Interviewer: The target is a CopG family ribbon-helix-helix protein from Oscillospiraceae.

Target sequence: MDIKIRNISPQVISEIDKIAKQEGVSQNTLYNKIISDYVKYKDDFVINILPAIVRSLVNSELERLSEGAKTTINNVYIAAQKMMSTTEKIENLLTETLKNSEENSITNDEILRILEISDKDNS

Starting minibinder sequence: SLEEEDIELQKEIIILLKKFLRVLNTIIEIKAAIAVLEARSDSDDTKDAIKFLKEMLKFLKKMERELKKQIRELVKERQKVQKKMAQ

A model of the two together, with the target as the first chain:
Amino acid sequence: MDIKIRNISPQVISEIDKIAKQEGVSQNTLYNKIISDYVKYKDDFVINILPAIVRSLVNSELERLSEGAKTTINNVYIAAQKMMSTTEKIENLLTETLKNSEENSITNDEILRILEISDKDNS
Amino acid sequence: SLEEEDIELQKEIIILLKKFLRVLNTIIEIKAAIAVLEARSDSDDTKDAIKFLKEMLKFLKKMERELKKQIRELVKERQKVQKKMAQ
């Protein structure tokens, strides 16, 4: 599918041309790669970076809480860890299936059962 | 071949399932973080963090729903291929 993008600054177009020549690809190929990489990597923030930021926030606040609040928070955190342990085990099994996808398979019923995990959270 | 098509659909489904599980884990962690921060709701910095996390939770739940839809659509396509393979 072809699209037109209007009003790109001449300076940006010039920089893209330089980069395309350095990499030995057409400008069109480079634009496609940039767009694809943006779509791919925005999800990486959510999956890989945001959890680390959240853990840092929680740890910082735990040091400032009273003993009663720490007990309540530990119980919530323990429950969260149990749920994450279950999803981690399933993800590891999926990784192994992907590595040996010609020899190993997952059934449609198993796939649909995995989707039901979120329904248990009463989300 | 149909067999190759089935394997490729399985690979696509597994990749999306792994992303779905990681989104679920992020949701679980954000809910826990909100509970921690709400125990201290008197600080302005804490209120800003709670607001940010609640906005992220809303976005992640939308992403979860979209991933479930995509996975279900691929399962339907896989079912069609598997029916042809059985003929």

Designer: All structures and binding effects here are predictions from modelled interfaces, not measurements.

Interviewer: The first variant changes the binder by Lys18Ile, Asn25Arg and Arg40Ser. On the target, Lys18 touches Glu91, Leu94 and Thr95, Asn25 meets Met84 and Thr87, and Arg40 pairs with Glu61 near Arg64. What's the binding verdict?

Designer: Favorable: predicted binding is stronger, and this becomes the working design. In the binder's first helix, Arg25 keeps the hydrogen bond to target Thr87 and adds a salt bridge to Glu91, while Ile18 gives up the bond to Thr95. In the loop, Ser40 hydrogen-bonds to target Glu61 and may relieve repulsion from Arg64. Any of these changes could contribute.

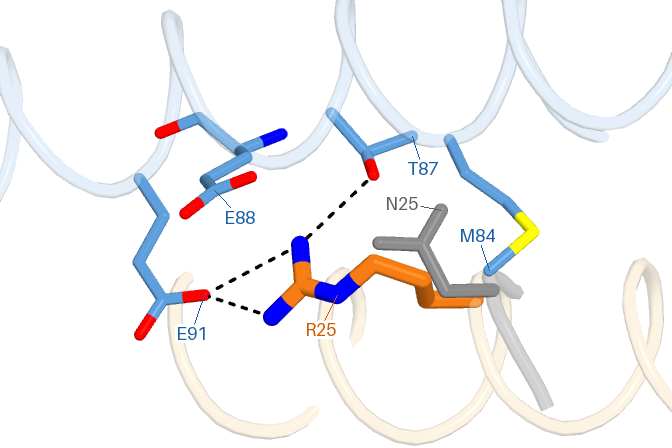
Asn25Arg is shown with the old side chain in gray, the new in orange, and target Met84, Thr87, Glu88 and Glu91 in blue. Here and below, any dashes link polar atoms that lie close in one sampled model; some don't hold up in repeat predictions, and the text doesn't count them.

Interviewer: Binder Thr26 hydrogen-bonds to the backbone of target Val46, while Glu73, in the binder's second helix, has no steady contact. Does Thr26Ala with Glu73Lys hurt binding?

Designer: No, predicted binding is essentially unchanged, so neither is kept. Ala26 only grazes the target, and Lys73 stays free. New contacts from binder Lys19 and Val23 to target Ile47 may offset the lost bond.

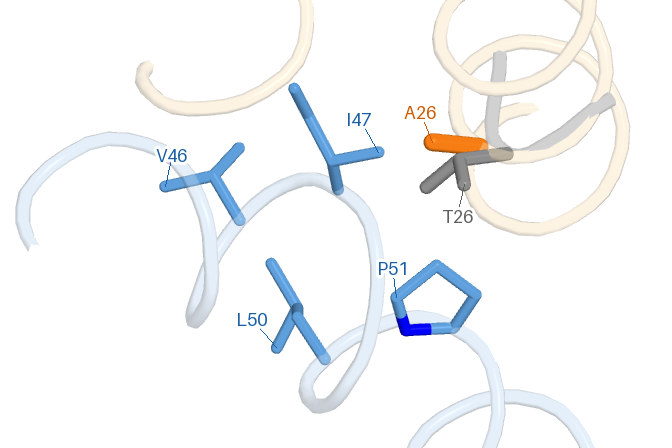
Thr26Ala is shown beside target Val46, Ile47, Leu50 and Pro51.

Interviewer: Binder Arg25 pairs with target Glu91, and Ala35 brushes target Ile73 and Val76. Could Arg25Leu with Ala35Tyr weaken the interaction?

Designer: Yes, it is predicted to, and the working design stands. Tyr35 rests against target Val76, but Leu25 can form neither the salt bridge nor the hydrogen bond to target Thr87, a plausible cost.

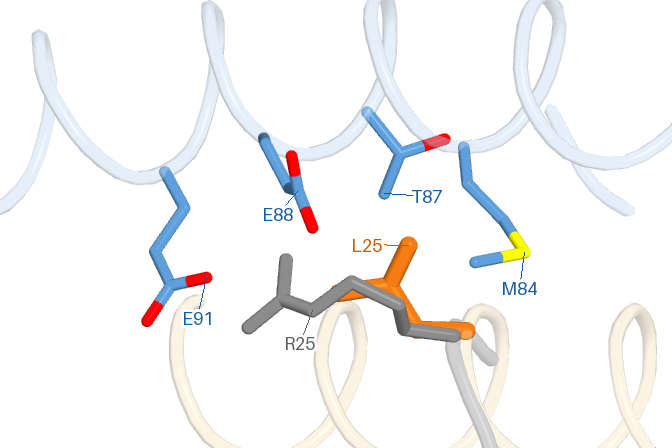
Arg25Leu is shown with target Met84, Thr87, Glu88 and Glu91.

Interviewer: Gln79, late in the binder's second helix, skims target Asn108. How does Gln79Glu fare against the working design?

Designer: About equally in the predictions, so it is set aside. Glu79 is just as peripheral, which probably leaves its charge little to act on.

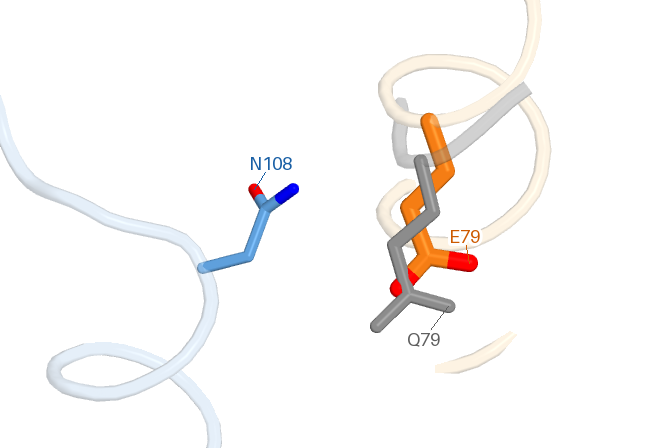
Gln79Glu is shown near target Asn108.

Interviewer: Binder Ile18 touches target Glu91 and Leu94, Glu29 forms a salt bridge with target Arg55, and Met63 grazes target Asp43 and Val46. What's the verdict on Ile18Arg, Glu29Ile and Met63Phe?

Designer: Indifferent: no real change is predicted, and none is kept. Arg18 hydrogen-bonds to target Thr95 and Phe63 leans on target Val46, while Ile29 keeps its neighbors but loses the salt bridge. The effects may cancel or simply be small.

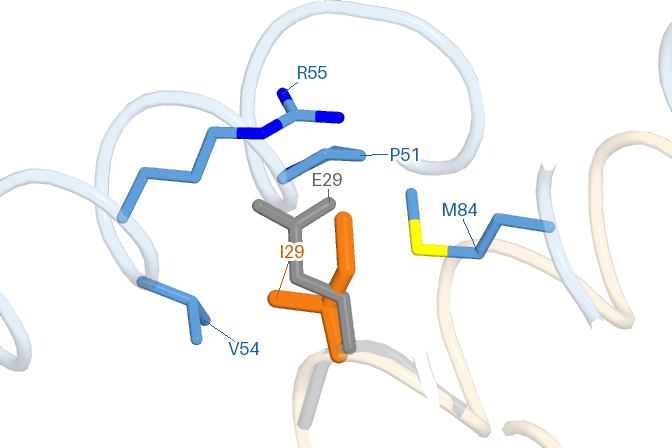
Glu29Ile is shown among target Pro51, Val54, Arg55 and Met84.

Interviewer: Binder Leu17 nestles among target Leu94, Ile111, Ile114 and Leu115, and Val23 just reaches target Val46. Does Leu17Tyr with Val23Lys hurt binding?

Designer: Yes, it hurts predicted binding, so both are dropped. Tyr17 keeps those neighbors and Lys23 pairs with target Asp43, but binder Leu21 and Leu24 lose target Ile114 and Ile117, respectively. The larger side chains may disturb the hydrophobic fit nearby.

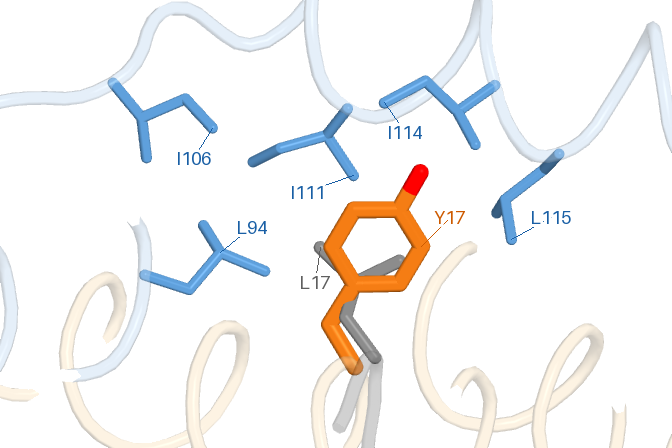
Leu17Tyr is shown among target Leu94, Ile106, Ile111, Ile114 and Leu115.

Interviewer: Binder Arg22 lies against target Ile47 and pairs with Glu91, while binder Leu53 contacts target Leu57. Could Arg22Phe with Leu53Met weaken the interaction?

Designer: Yes, the predictions suggest so, and neither is kept. Phe22 meets target Pro51 instead, and Met53 scarcely reaches target Val58. Losing the salt bridge is a likely cause, though the lost leucine contact could matter too.

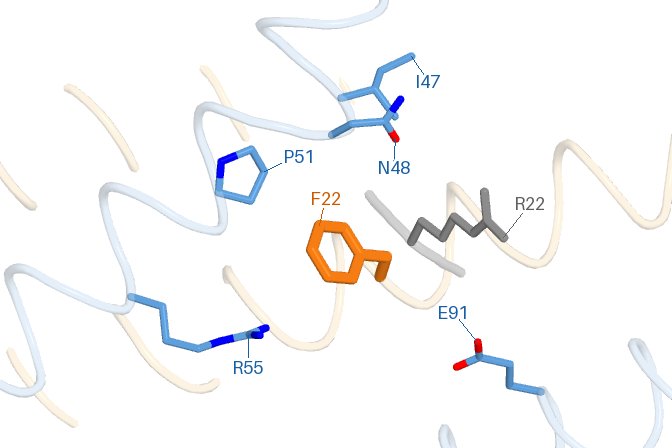
Arg22Phe is shown with target Ile47, Asn48, Pro51, Arg55 and Glu91.

Interviewer: Next come Ile18Lys, Arg25Asp and Gln79Glu. Binder Ile18 and Arg25 both contact target Glu91, and Gln79 skims target Asn108. How does this variant compare with the working design?

Designer: It fares worse in the predictions and is dropped. Lys18 regains the bond to target Thr95, but Asp25 loses the salt bridge and brings negative charge toward target Glu88 and Glu91. That makes it the main suspect, especially as Gln79Glu alone is neutral.

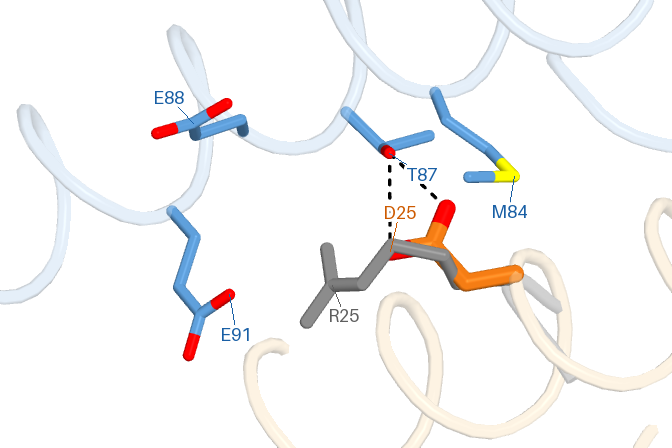
Arg25Asp is shown beside target Met84, Thr87, Glu88 and Glu91.

Interviewer: On the target, the binder's Arg25 pairs with Glu91, its Ala39 touches Ile73, and its Gln82 hydrogen-bonds to Asn108. What's the verdict on Arg25Gln, Ala39Trp and Gln82Tyr?

Designer: Unfavorable: computed binding is weaker, so the working design stays. Gln25 bonds to target Thr87 without a salt bridge, and Tyr82 loses its hydrogen bond. Trp39 adds contact with target Ala69, apparently too little to compensate.

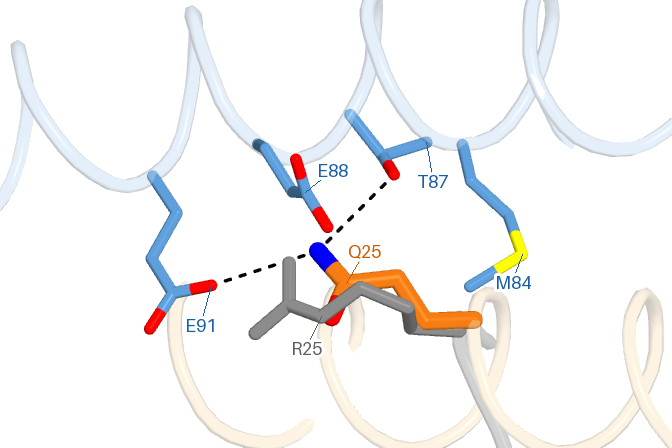
Arg25Gln is shown with target Met84, Thr87, Glu88 and Glu91.

Interviewer: Binder Ile18 rests on target Glu91 and Leu94. Does Ile18Arg alone hurt binding?

Designer: No, predicted binding is essentially unchanged, and isoleucine stays. Arg18 keeps both contacts and bonds to target Thr95, while binder Ile15 loses target Leu98. Arginine's long carbon stem probably stands in for isoleucine.

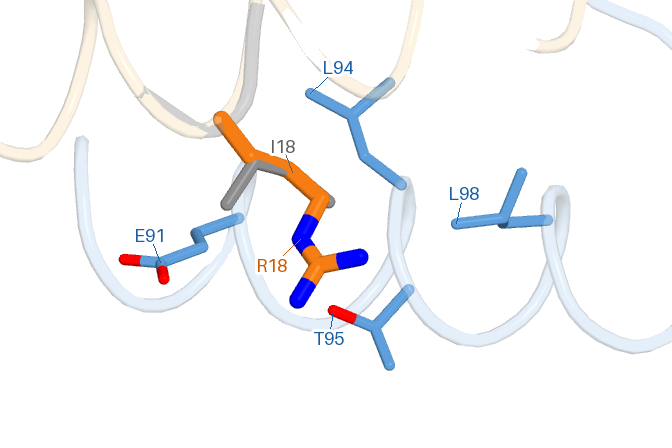
Ile18Arg is shown beside target Glu91, Leu94, Thr95 and Leu98.

Interviewer: Binder Leu17 sits in the target's hydrophobic patch of Leu94, Ile111, Ile114 and Leu115. Could Leu17Ala weaken the interaction?

Designer: Unlikely; it is predicted to stay similar, and leucine is retained. Ala17 makes only faint contact with target Leu94. The contacts don't explain why losing so much packing costs so little.

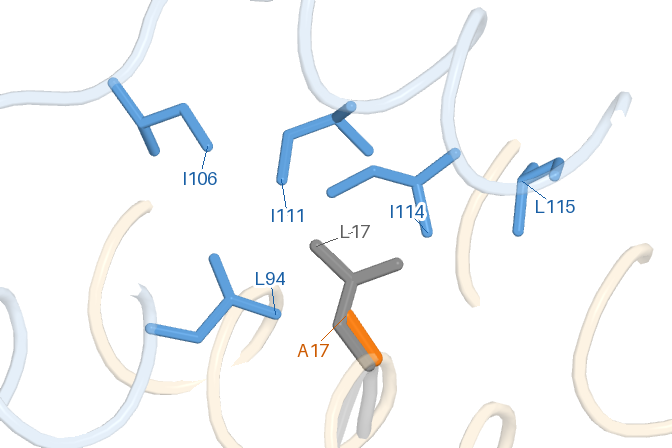
Leu17Ala is shown among target Leu94, Ile106, Ile111, Ile114 and Leu115.

Interviewer: Binder Thr26 meets target Val46, Leu50 and Pro51, and binder Glu29 meets target Val54, Arg55 and Met84. How does Thr26Glu with Glu29Ile fare?

Designer: About equally with the working design, by prediction, so neither is kept. Glu26 retains only target Pro51, and Ile29 touches target Arg55 and Met84. New contacts elsewhere, including binder Ala33 with target Val58, may balance the lost polar bonds.

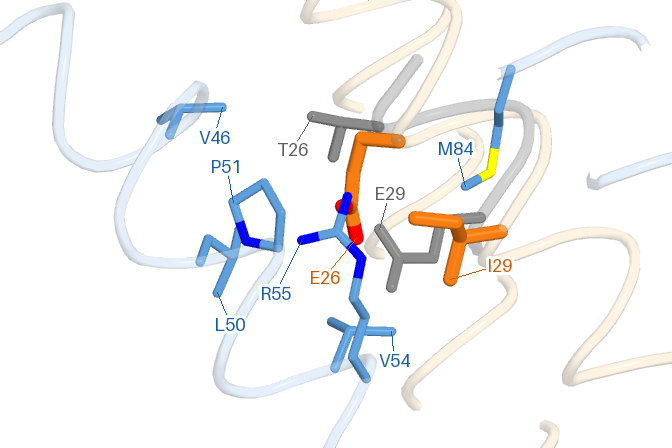
Thr26Glu and Glu29Ile are shown with target Val46, Leu50, Pro51, Val54, Arg55 and Met84.

Interviewer: What's the verdict on Glu29Val alone, given that binder Glu29 pairs with target Arg55?

Designer: Indifferent: modelled binding shows no real change, and the working design stands. Val29 still lies against target Val54, Arg55 and Met84, suggesting that a nonpolar side chain serves here as well as the charge pair does.

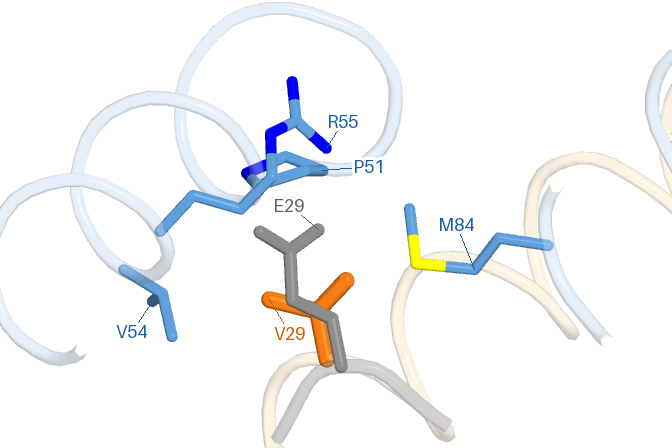
Glu29Val is shown among target Pro51, Val54, Arg55 and Met84.

Interviewer: Binder Arg25 bonds to target Thr87 and Glu91, Phe52 touches target Leu50, and Ile71 touches target Leu115. Do Arg25Tyr, Phe52Met and Ile71Leu hurt binding?

Designer: Yes, together they hurt predicted binding and are dropped. Tyr25 trades both bonds for a hydrogen bond to target Glu88, Met52 has no lasting contact, and Leu71 keeps its partner. The losses at binder positions 25 and 52 could each be responsible.

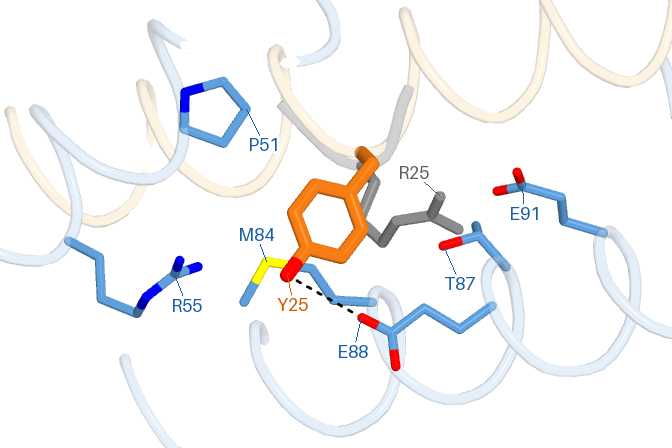
Arg25Tyr is shown with target Pro51, Arg55, Met84, Thr87, Glu88 and Glu91.

Interviewer: Binder Glu29 pairs with target Arg55, and Leu60, in the binder's second helix, rests on target Val46 and Leu50. Could Glu29Leu with Leu60Ser weaken the interaction?

Designer: Unlikely; it is predicted to strengthen it, and both join the working design. Leu29 contacts target Pro51, Val54 and Arg55. Ser60 hardly reaches the target, but binder Val23 now settles against target Val46 and Ile47. Leucine's shape may fit better than isoleucine's or valine's, or the small serine may let the helices sit closer. Neither change is tested alone.

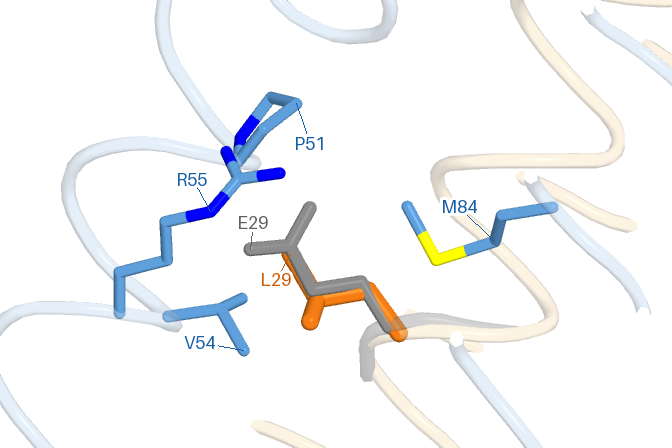
Glu29Leu is shown among target Pro51, Val54, Arg55 and Met84.

Interviewer: Binder Arg25 still bonds to target Thr87 and Glu91, and Thr26 to the backbone of target Val46. How does Arg25Asp with Thr26Phe fare against the new working design?

Designer: Worse in the predictions, so both are dropped. Phe26 reaches target Val54 but loses the backbone bond, and Asp25 loses the salt bridge. Earlier variants tolerate losing that backbone bond, which points toward the charge reversal, although phenylalanine's bulk may contribute.

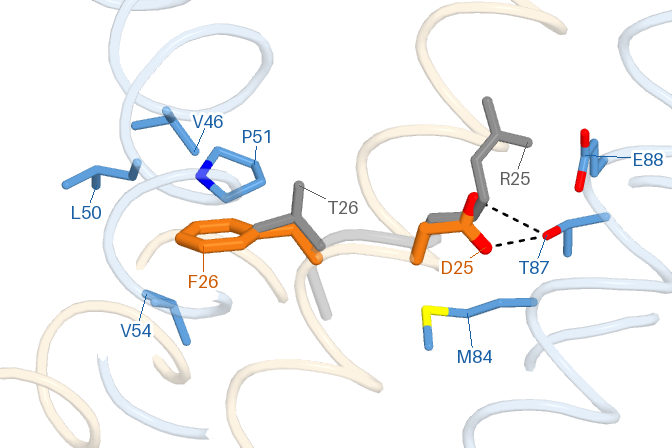
Arg25Asp and Thr26Phe are shown with target Val46, Leu50, Pro51, Val54, Met84, Thr87 and Glu88.

Interviewer: Binder Leu21 sits among target Thr87, Ile90, Glu91 and Ile114, Arg22 pairs with target Glu91, and Gln82 bonds to target Asn108. What's the verdict on Leu21Asp, Arg22Phe and Gln82Met?

Designer: Unfavorable: predicted binding is far weaker, and none is kept. Asp21 loses both isoleucine contacts and puts negative charge beside target Glu91, just as Phe22 removes a positive partner for it. Met82 loses the hydrogen bond. The drop exceeds that of the earlier Arg22Phe variant, so Asp21 probably bears much of the cost.

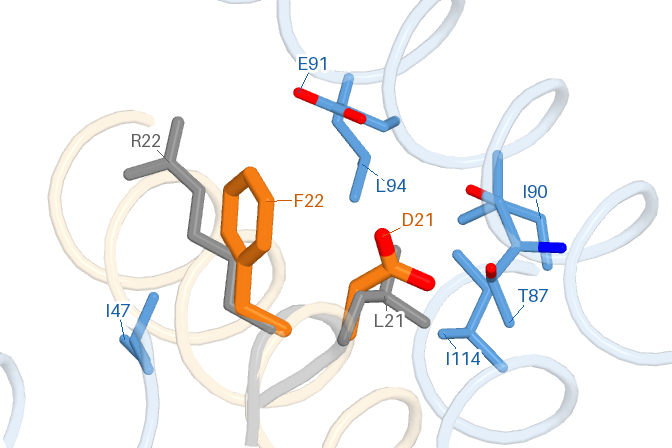
Leu21Asp and Arg22Phe are shown with target Ile47, Thr87, Ile90, Glu91, Leu94 and Ile114.

Interviewer: Binder Leu24 touches target Ile117 and Ser118, and Arg72 lies along target Leu115. Does Leu24Glu with Arg72Leu hurt binding?

Designer: No, computed binding is essentially unchanged, and the working design stays. Glu24 still meets target Ile117, and Leu72 still meets target Leu115. Binder Glu64 and Lys68 lose their hydrogen bonds to target Ser118, which suggests those bonds add little.

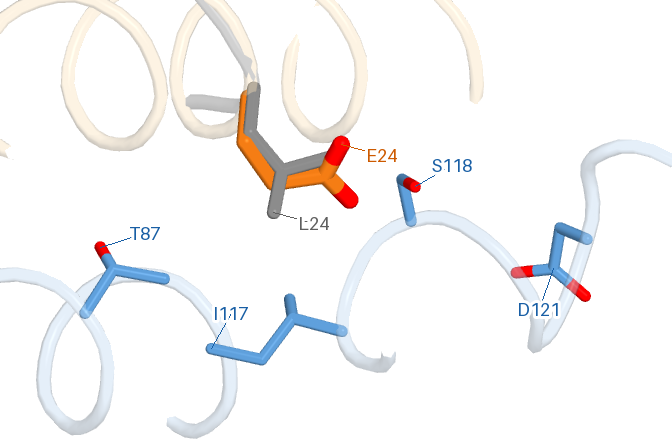
Leu24Glu is shown beside target Thr87, Ile117, Ser118 and Asp121.

Interviewer: Ala32, in the binder's first helix, lightly brushes target Val76, Tyr77 and Ala80. Could Ala32Val weaken the interaction?

Designer: Unlikely; it is predicted to strengthen it, and the change is kept. Val32 reaches target Val58, probably filling hydrophobic space that alanine leaves open. Binder Leu37 also gains contact with target Leu57, and binder Glu66 pairs with target Lys42. Here the gain traces to a single change.

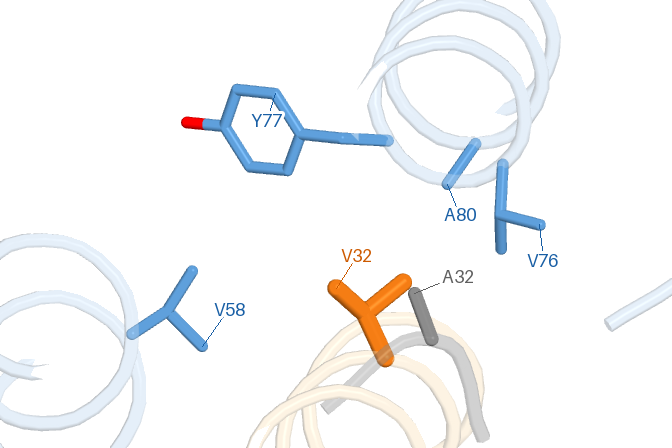
Ala32Val is shown among target Val58, Val76, Tyr77 and Ala80.

Interviewer: Which design is best overall?

Designer: The one carrying Lys18Ile, Asn25Arg, Glu29Leu, Ala32Val, Arg40Ser and Leu60Ser. It is predicted to bind far better than the start, with a confidently modelled interface.

Final sequence: SLEEEDIELQKEIIILLIKFLRVLRTIILIKVAIAVLEASSDSDDTKDAIKFLKEMLKFSKKMERELKKQIRELVKERQKVQKKMAQ

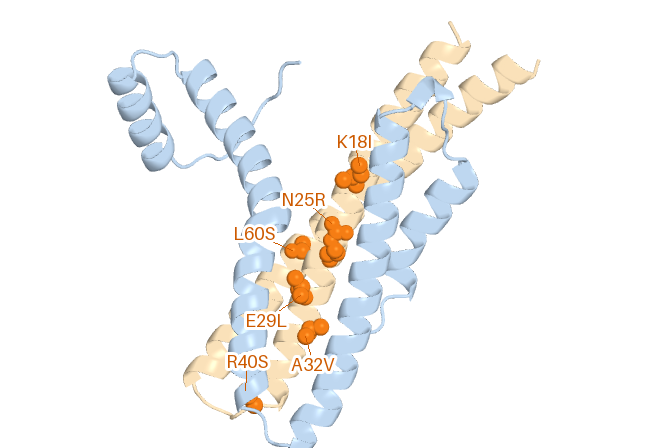
The final complex is shown with the target in pale blue, the binder in pale orange, and side chains that differ from the start as orange spheres.

Interviewer: What does this target want from a binder?

Designer: The predictions favor a long first helix that lays hydrophobic side chains along the target and offers positive charge to target Glu91. Binder Arg22 and Arg25 supply that charge, and every variant replacing either fares worse, though always alongside other changes. Next to them, binder Leu21 covers target Ile90 and Ile114. Farther along, the predictions favor valine at binder position 32, against target Val58, and leucine at 29 together with serine at 60.

Binder Gln10, Ile14, Phe20, Ile28, Lys68 and Arg78 also line the modelled interface, but no variant tests them. Binder positions 18 and 79 tolerate some change, as do 24, 26 and 72 in certain combinations, and 17 accepts alanine, although the variant with tyrosine there fares worse.

The predictions argue against trading either central arginine for an uncharged side chain, and against acidic residues at binder positions 21 and 25, where the target already presents negative charge.